# Mutating a nanobody against a HEPN domain-containing protein

The binder covers a mostly helical surface of a HEPN domain-containing protein from Cytophagales, where aromatic and aliphatic side chains lie among charged ones. All structures and binding effects here come from computation, not experiment.

Target: METLQINTTFDKGEEFLAVAHHALNYADQEDTAYMVCTNAKSALSNYLISFLDHYGERVYSEDPEVLLNQCRELSGNYFDLHIHELKRWQNGEIDASINLGKQVVFMAEFARELMVCELI

Starting nanobody: QVQLQESGGGLVQPGGSLRLSCAASGRTDGIKFVSWFRQAPGKEREFVAVAAWKEDIAFYADSVQGRFTVSRDDAKNTVYLQMNSLKPEDTAVYYCAIIAALSEYEARQYWGQGTQVTVSA

A model of the two together, with the target as the first chain:
């Protein structure tokens, strides 16, 4: 059975996702929401960069919205994720929350599995 | 290894409701995500919703946000798409798709055969 070759960016995604999951285990503590959101966002960005790298696309930003737009153009509407709450948090319009953190973890996990699925 | 069967489509008037089902069978223990897509005649397949298979988290396309809801019955390995306030623009063949992890670095996507939804007066 052939295995997917994993690049350094994918491995960074794995590391950030693990931190986000760990932080979720302490979700009832005051500062945990920021840790989940920050690490899950970094995981999402790294998985999307890994996907773009695999297809030879140039990466111009680590911003998830930019990366998702690039992925959509390449792969159609699989990456039509609804990120407006993530954007609002990044812009300072809302505070980090555990609910937002769970949403971004979901997005990161989905991007990871799409990357793995599409590249085998 | 995973078989998907959609059902629940049909003809409905604008403003009406339908509930689609996606029943999974076979090796279902690796399923992580379920998605709904739709394809209208002459158009590209478009995203409708995605949900975690085991968690109560879902995301929706802007065009259906607030009108469509994903739910599940874990005992039946079945996911539902509740479609309310249906519009003629919702007319399409609806597909469920799942992503199943086969191992840490191997995943596969499976598609159902589709179910027709027609919204017309």
């Amino acid at each position: 059975m052939e295995t997917l070759q994993i690049n350094t960016t994918f491995d960074k995604g794995e590391e950030f996702l693990a931190v986000a999951h760990h932080a979720l285990n302490y979700a009832d503590q005051e500062d945990t929401a920021y840790m989940v959101c920050t690490n899950a966002k970094s995981a999402l960005s790294n998985y999307l960069i890994s996907f773009l790298d695999h297809y030879g696309e140039r990466v111009y930003s680590e911003d998830p919205e930019v990366l998702l737009n690039q992925c959509r153009e390449l792969s159609g509407n699989y990456f039509d994720l609804h990120i407006h709450e993530l954007k609002r948090w990044q812009n300072g319009e809302i505070d980090a929350s555990i609910n937002l953190g769970k949403q971004v973890v979901f997005m990161a996990e989905f991007a990871r599995e799409l990357m793995v699925c599409e590249l085998i | 290894q995973v078989q998907l069967q959609e059902s629940g489509g049909g003809l409905v008037q604008p403003g009406g409701s339908l509930r689609l089902s996606c029943a999974a069978s076979g090796r279902t223990d690796g399923i992580k995500f379920v998605s709904w897509f739709r394809q209208a005649p002459g158009k590209e397949r478009e995203f409708v919703a995605v949900a975690a298979w085991k968690e109560d988290i879902a995301f929706y396309a802007d065009s259906v946000q607030g009108r469509f809801t994903v739910s599940r019955d874990d005992a039946k390995n079945t996911v539902y798409l509740q479609m309310n306030s249906l519009k003629p623009e919702d007319t399409a063949v609806y597909y469920c798709a799942i992503i199943a992890a086969l191992s840490e670095y191997e995943a596969r996507q499976y598609w159902g055969q589709g179910t027709q939804v027609t919204v017309s007066a």

Numbering is sequential along each chain, with no antibody scheme. Mutations are always in the binder. Each design is built on and compared with the baseline, the best design so far.

## Design 1: F33Y, S35A

In CDR1, F33 rests against target F106, E109, F110 and E113, while S35 grazes F110. The pair underperforms in silico. Y33 keeps the same partners, A35 has no steady contact, and binder K32 stops packing against target E113. The added hydroxyl may fit poorly, though either mutation could be responsible.

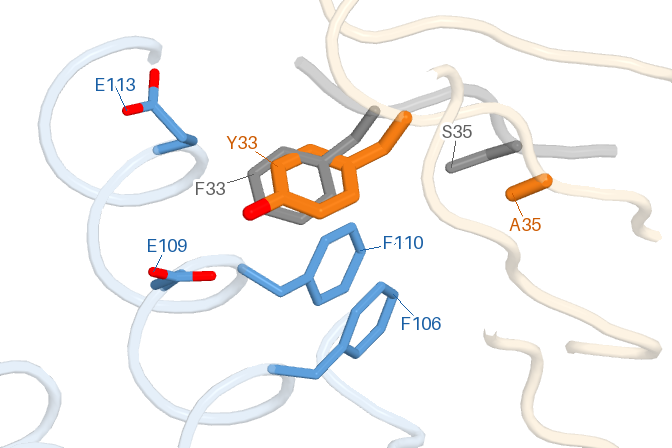
F33Y and S35A near target F106, E109, F110 and E113, with old side chains gray, new ones orange and target residues blue. These views use one predicted model apiece and draw its polar contacts as dashes; the description keeps to bonds found in a majority of the models.

## Design 2: A52G, A107S

A52 in CDR2 touches target F106, and A107 in CDR3 touches V116. This design outperforms the start in silico and becomes the baseline. S107 keeps V116 and adds a hydrogen bond to target E113. G52 only brushes F106, so the serine hydroxyl is the likelier source of the gain.

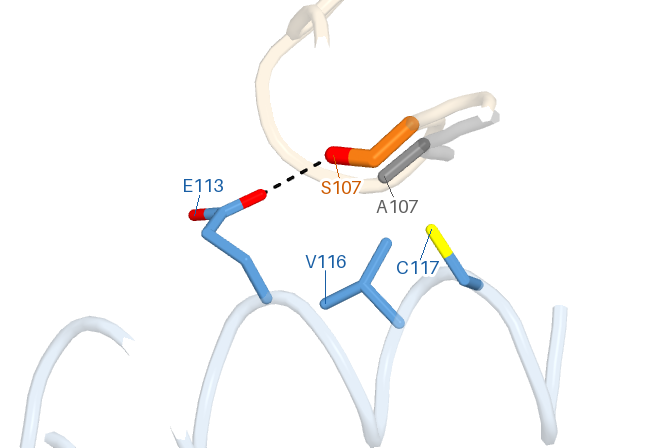
A107S with target E113, V116 and C117.

## Design 3: F33W, S107I

F33 sits on the patch around target F110, and S107 bonds to target E113. In silico, the variant underperforms by a wide margin. It cannot be placed reliably on the target, so any explanation is tentative: tryptophan adds bulk, and isoleucine has no hydroxyl to offer.

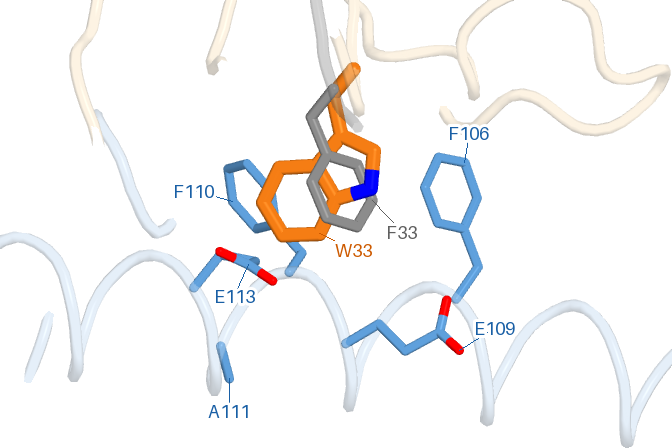
F33W with target F106, E109, F110, A111 and E113.

## Design 4: I99P, Q109R

In CDR3, I99 contacts target F110 and L114, while Q109 lies against Y78 and hydrogen-bonds to it. The result badly underperforms in silico. The pose shifts, P99 retains only L114, R109 bonds to the Y78 backbone, and binder K32 loses its salt bridge to target E113. Proline may distort the base of the loop.

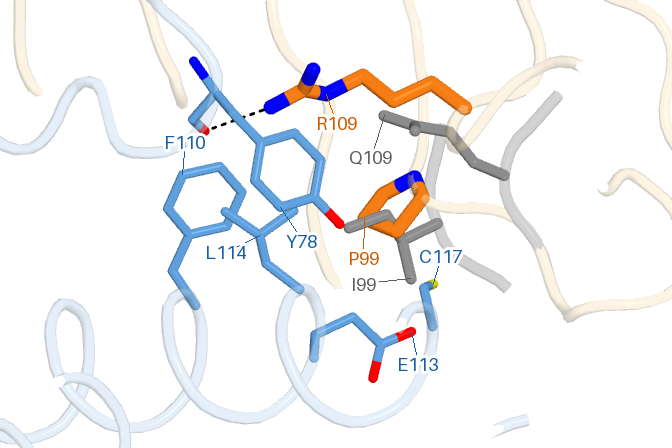
Q109R and I99P with target Y78, F110, E113, L114 and C117.

## Design 5: I57N, Y105T

I57 in CDR2 leans on target K102 and F106, and Y105 in CDR3 meets F10. Together the mutations underperform in silico. N57 finds no lasting partner and T105 merely skims target V116. Both small polar replacements probably give up useful nonpolar contact.

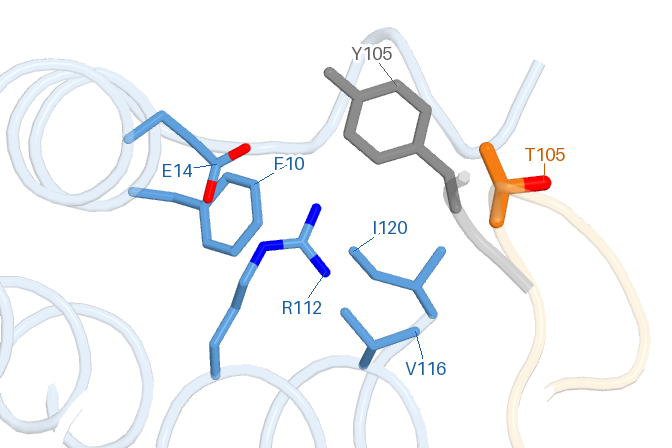
Y105T with target F10, E14, R112, V116 and I120.

## Design 6: G52Y, I57L

G52 hardly reaches target F106, while I57 contacts K102 and F106. The design outperforms the baseline in silico and replaces it. Y52 lies against target F106 and E109 and hydrogen-bonds to E109; L57 trades K102 for Q103. Tyrosine plausibly fills vacant space while pairing its hydroxyl with the carboxylate, though leucine may contribute.

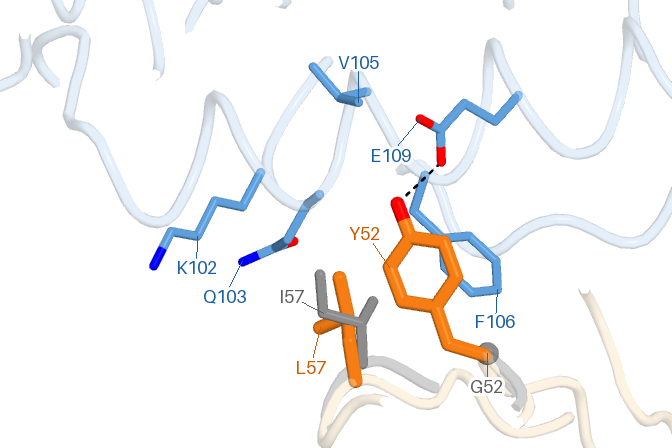
I57L and G52Y with target K102, Q103, V105, F106 and E109.

## Design 7: E104R, Q109R

E104 in CDR3 sits near the like charge of target E14 and makes a backbone hydrogen bond with R112. Q109 engages target Y78. In silico the pair outperforms the baseline, and both mutations carry forward.

R109 hydrogen-bonds to target N77 and forms a salt bridge with D80. R104 keeps the backbone bond but exchanges repulsion from E14 for repulsion from R112. The salt bridge is the clearer explanation, which also casts suspicion on proline in design 4.

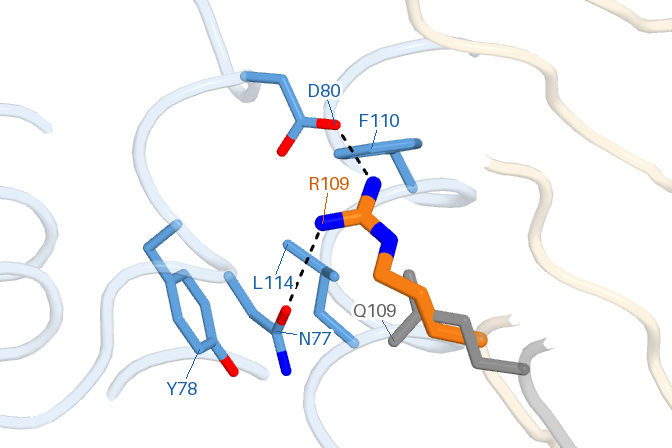
Q109R with target N77, Y78, D80, F110 and L114.

## Design 8: Y52N, S107N

Y52 bonds to target E109 and S107 to target E113. The double asparagine underperforms sharply in silico. N107 bonds to both the side chain and backbone of E113 and reaches C117, but N52 touches only F106. The added contacts apparently cannot offset losing tyrosine's reach.

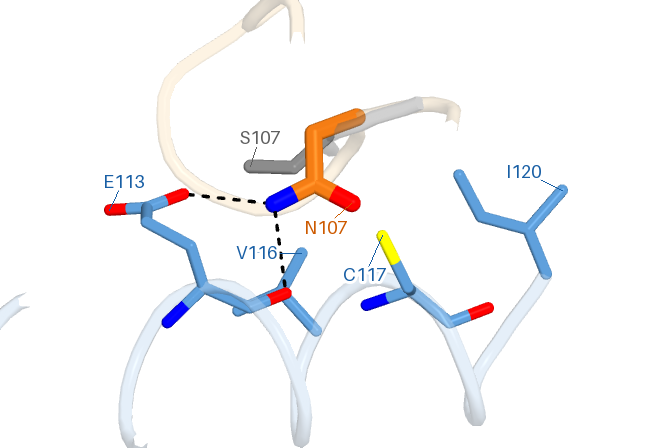
S107N with target E113, V116, C117 and I120.

## Design 9: F33W, Y52F

Both F33 and Y52 contact target F106 and E109. This combination heavily underperforms in silico. W33 keeps the old partners, F52 loses E109, and binder K32 parts from target E113. The missing hydroxyl, the larger ring or both may be to blame.

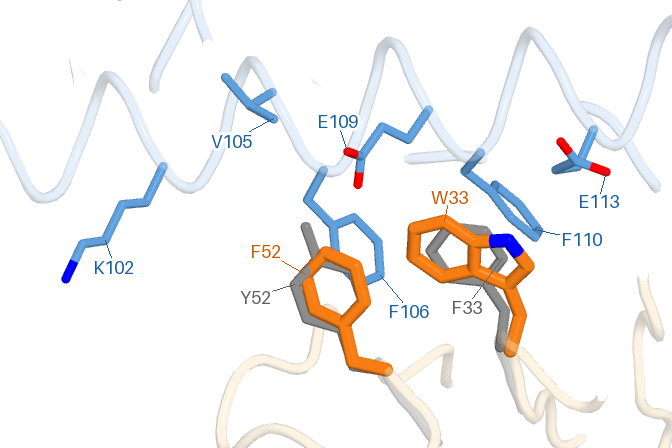
F33W and Y52F with target K102, V105, F106, E109, F110 and E113.

## Design 10: Y52G, F59G

Y52 and F59 in CDR2 share target F106, with F59 also covering Q103 and M107. In silico, the design underperforms severely. Each glycine only grazes F106, and binder L57 loses target Q103. Removing both rings probably leaves this hydrophobic surface poorly covered.

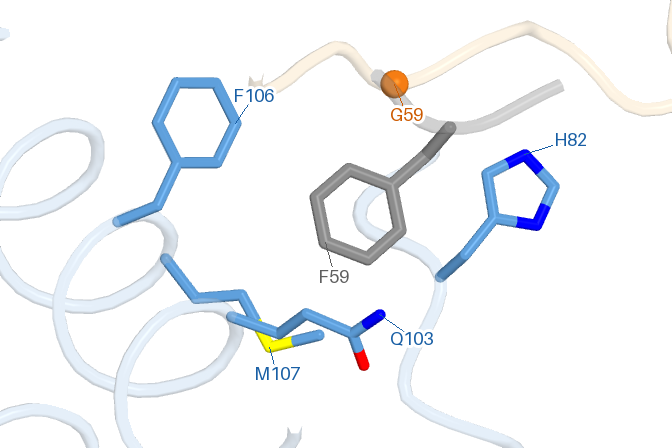
F59G with target H82, Q103, F106 and M107.

## Design 11: V50I, I99S

V50 in CDR2 touches target F106 and F110, and I99 touches F110 and L114. The variant underperforms markedly in silico. I50 keeps its partners, but S99 leaves the hydrophobic pair to bond with target E113, which loses its salt bridge to binder K32. The new hydrogen bond seems a poor trade.

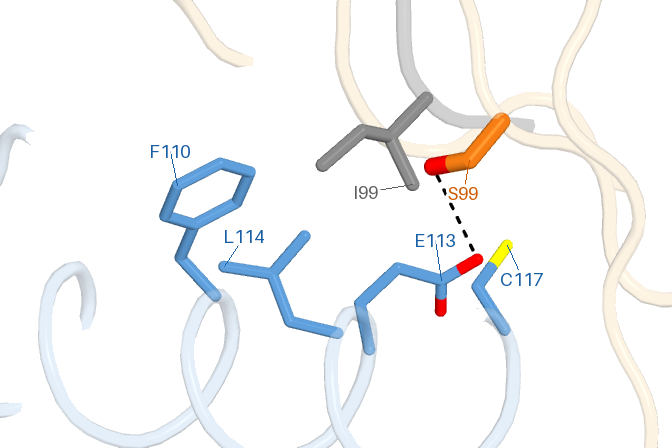
I99S with target F110, E113, L114 and C117.

## Design 12: A51Y, R104D

A51 in CDR2 brushes target F106, while R104 makes its backbone bond with R112. The pair underperforms in silico by a large margin. D104 preserves that bond and Y51 has no steady contact, yet binder F33 and V50 both lose target F106. The bulky tyrosine may displace its neighbors.

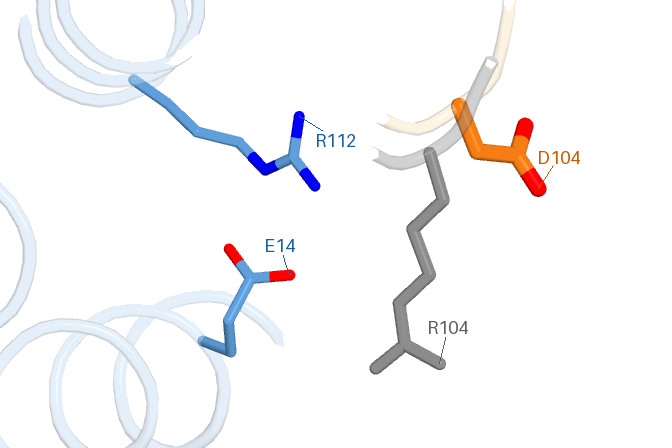
R104D with target E14 and R112.

## Design 13: K32Y, F33M

K32 in CDR1 forms a salt bridge with target E113, beside the F33 ring. Replacing both yields a design that greatly underperforms in silico. No trustworthy pose emerges, perhaps because a charge pair and an aromatic anchor disappear together.

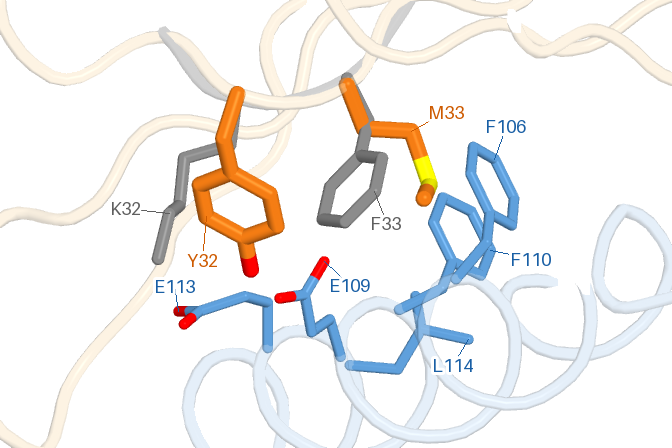
F33M and K32Y, laid onto the earlier design's pose, with target F106, E109, F110, E113 and L114.

## Design 14: F33L, Y52K

F33 and Y52 both lie against target E109, with Y52 supplying a hydrogen bond. In silico, this variant underperforms steeply. K52 gains a salt bridge to E109, but L33 loses that residue, binder K32 loses target E113, and binder I99 loses target F110. The new charge pair seemingly cannot repay the disrupted packing.

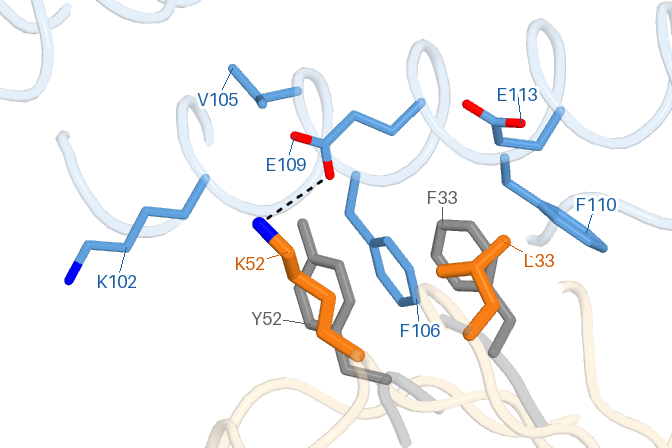
F33L and Y52K with target K102, V105, F106, E109, F110 and E113.

## Design 15: Y52A, R109Q

Y52 engages target F106 and E109, while R109 holds N77 and D80. Restoring the starting residues underperforms in silico. A52 touches only F106, and Q109 returns to target Y78. Losing the polar links to E109 and D80 likely explains the decline.

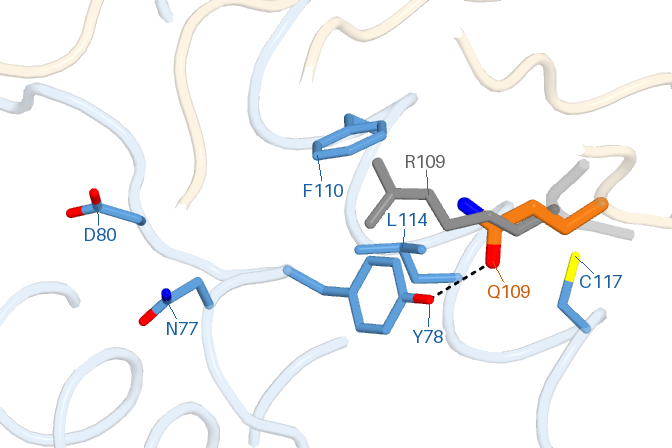
R109Q with target N77, Y78, D80, F110, L114 and C117.

## Design 16: S107F, R108Y

In CDR3, S107 contacts target E113 and V116, and R108 skims C117. The aromatic pair underperforms drastically in silico. F107 instead meets target F51, L114 and C117, Y108 has no lasting partner, and binder R104 loses its backbone bond with target R112. The loop may rearrange to accommodate the rings.

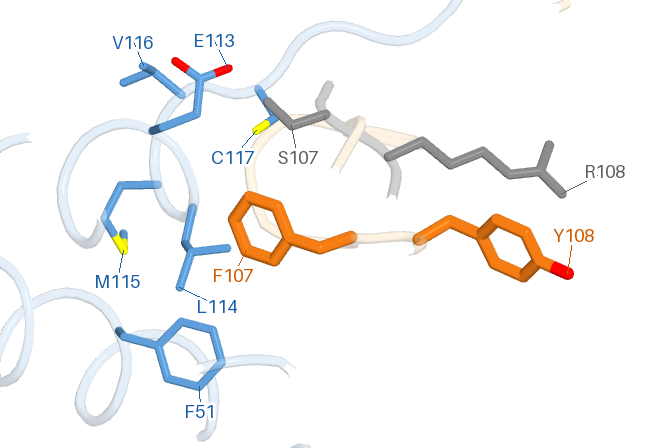
S107F and R108Y, with the old binder laid onto the new pose, near target F51, E113, L114, V116 and C117.

## Design 17: V50G, L57F

V50 contacts target F106 and F110, and L57 contacts Q103 and F106. In silico the design underperforms by far. G50 scarcely reaches F106, while F57 sits against K102 and Q103. Both withdraw from F106, probably leaving a gap.

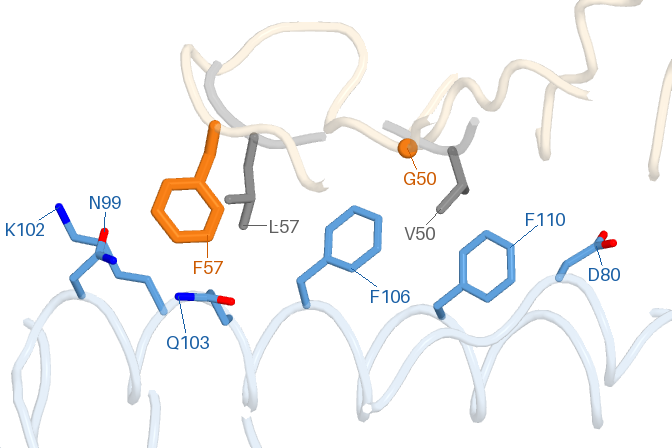
L57F and V50G with target K102, Q103, F106 and F110.

## What this target wants from a binder

Design 7 is the overall best and far outperforms the start in silico, with a confidently predicted interface. It carries A52Y, I57L, E104R, A107S and Q109R.

Final nanobody: QVQLQESGGGLVQPGGSLRLSCAASGRTDGIKFVSWFRQAPGKEREFVAVAYWKEDLAFYADSVQGRFTVSRDDAKNTVYLQMNSLKPEDTAVYYCAIIAALSRYESRRYWGQGTQVTVSA

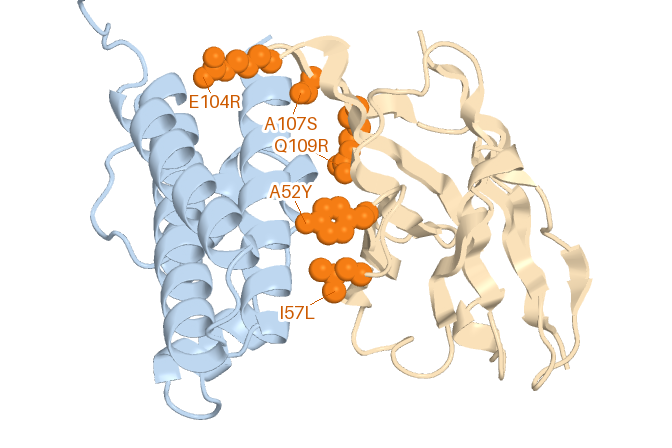
The final complex, with the target pale blue, the binder pale orange and side chains differing from the start as orange spheres.

Mutations come in pairs, so individual preferences are inferred. The predictions favor hydrophobic cover over target F106, F110 and L114, supplied by binder F33, V50, Y52, L57, F59 and I99. Binder Y105 adds an aromatic contact with target F10.

Around that core, they favor a partner for each of the target's nearby acids: a long aromatic hydrogen-bond donor, binder Y52, for E109; a positive K32 and small polar S107 for E113; and a positive R109 for D80. The case for binder R104 is less clear.

The predictions disfavor replacing binder F33, shrinking the hydrophobic core, putting proline or serine at 99, and adding bulk at 51 or 107. New polar contacts do not appear to pay when they come at the expense of core packing or the link between binder K32 and target E113.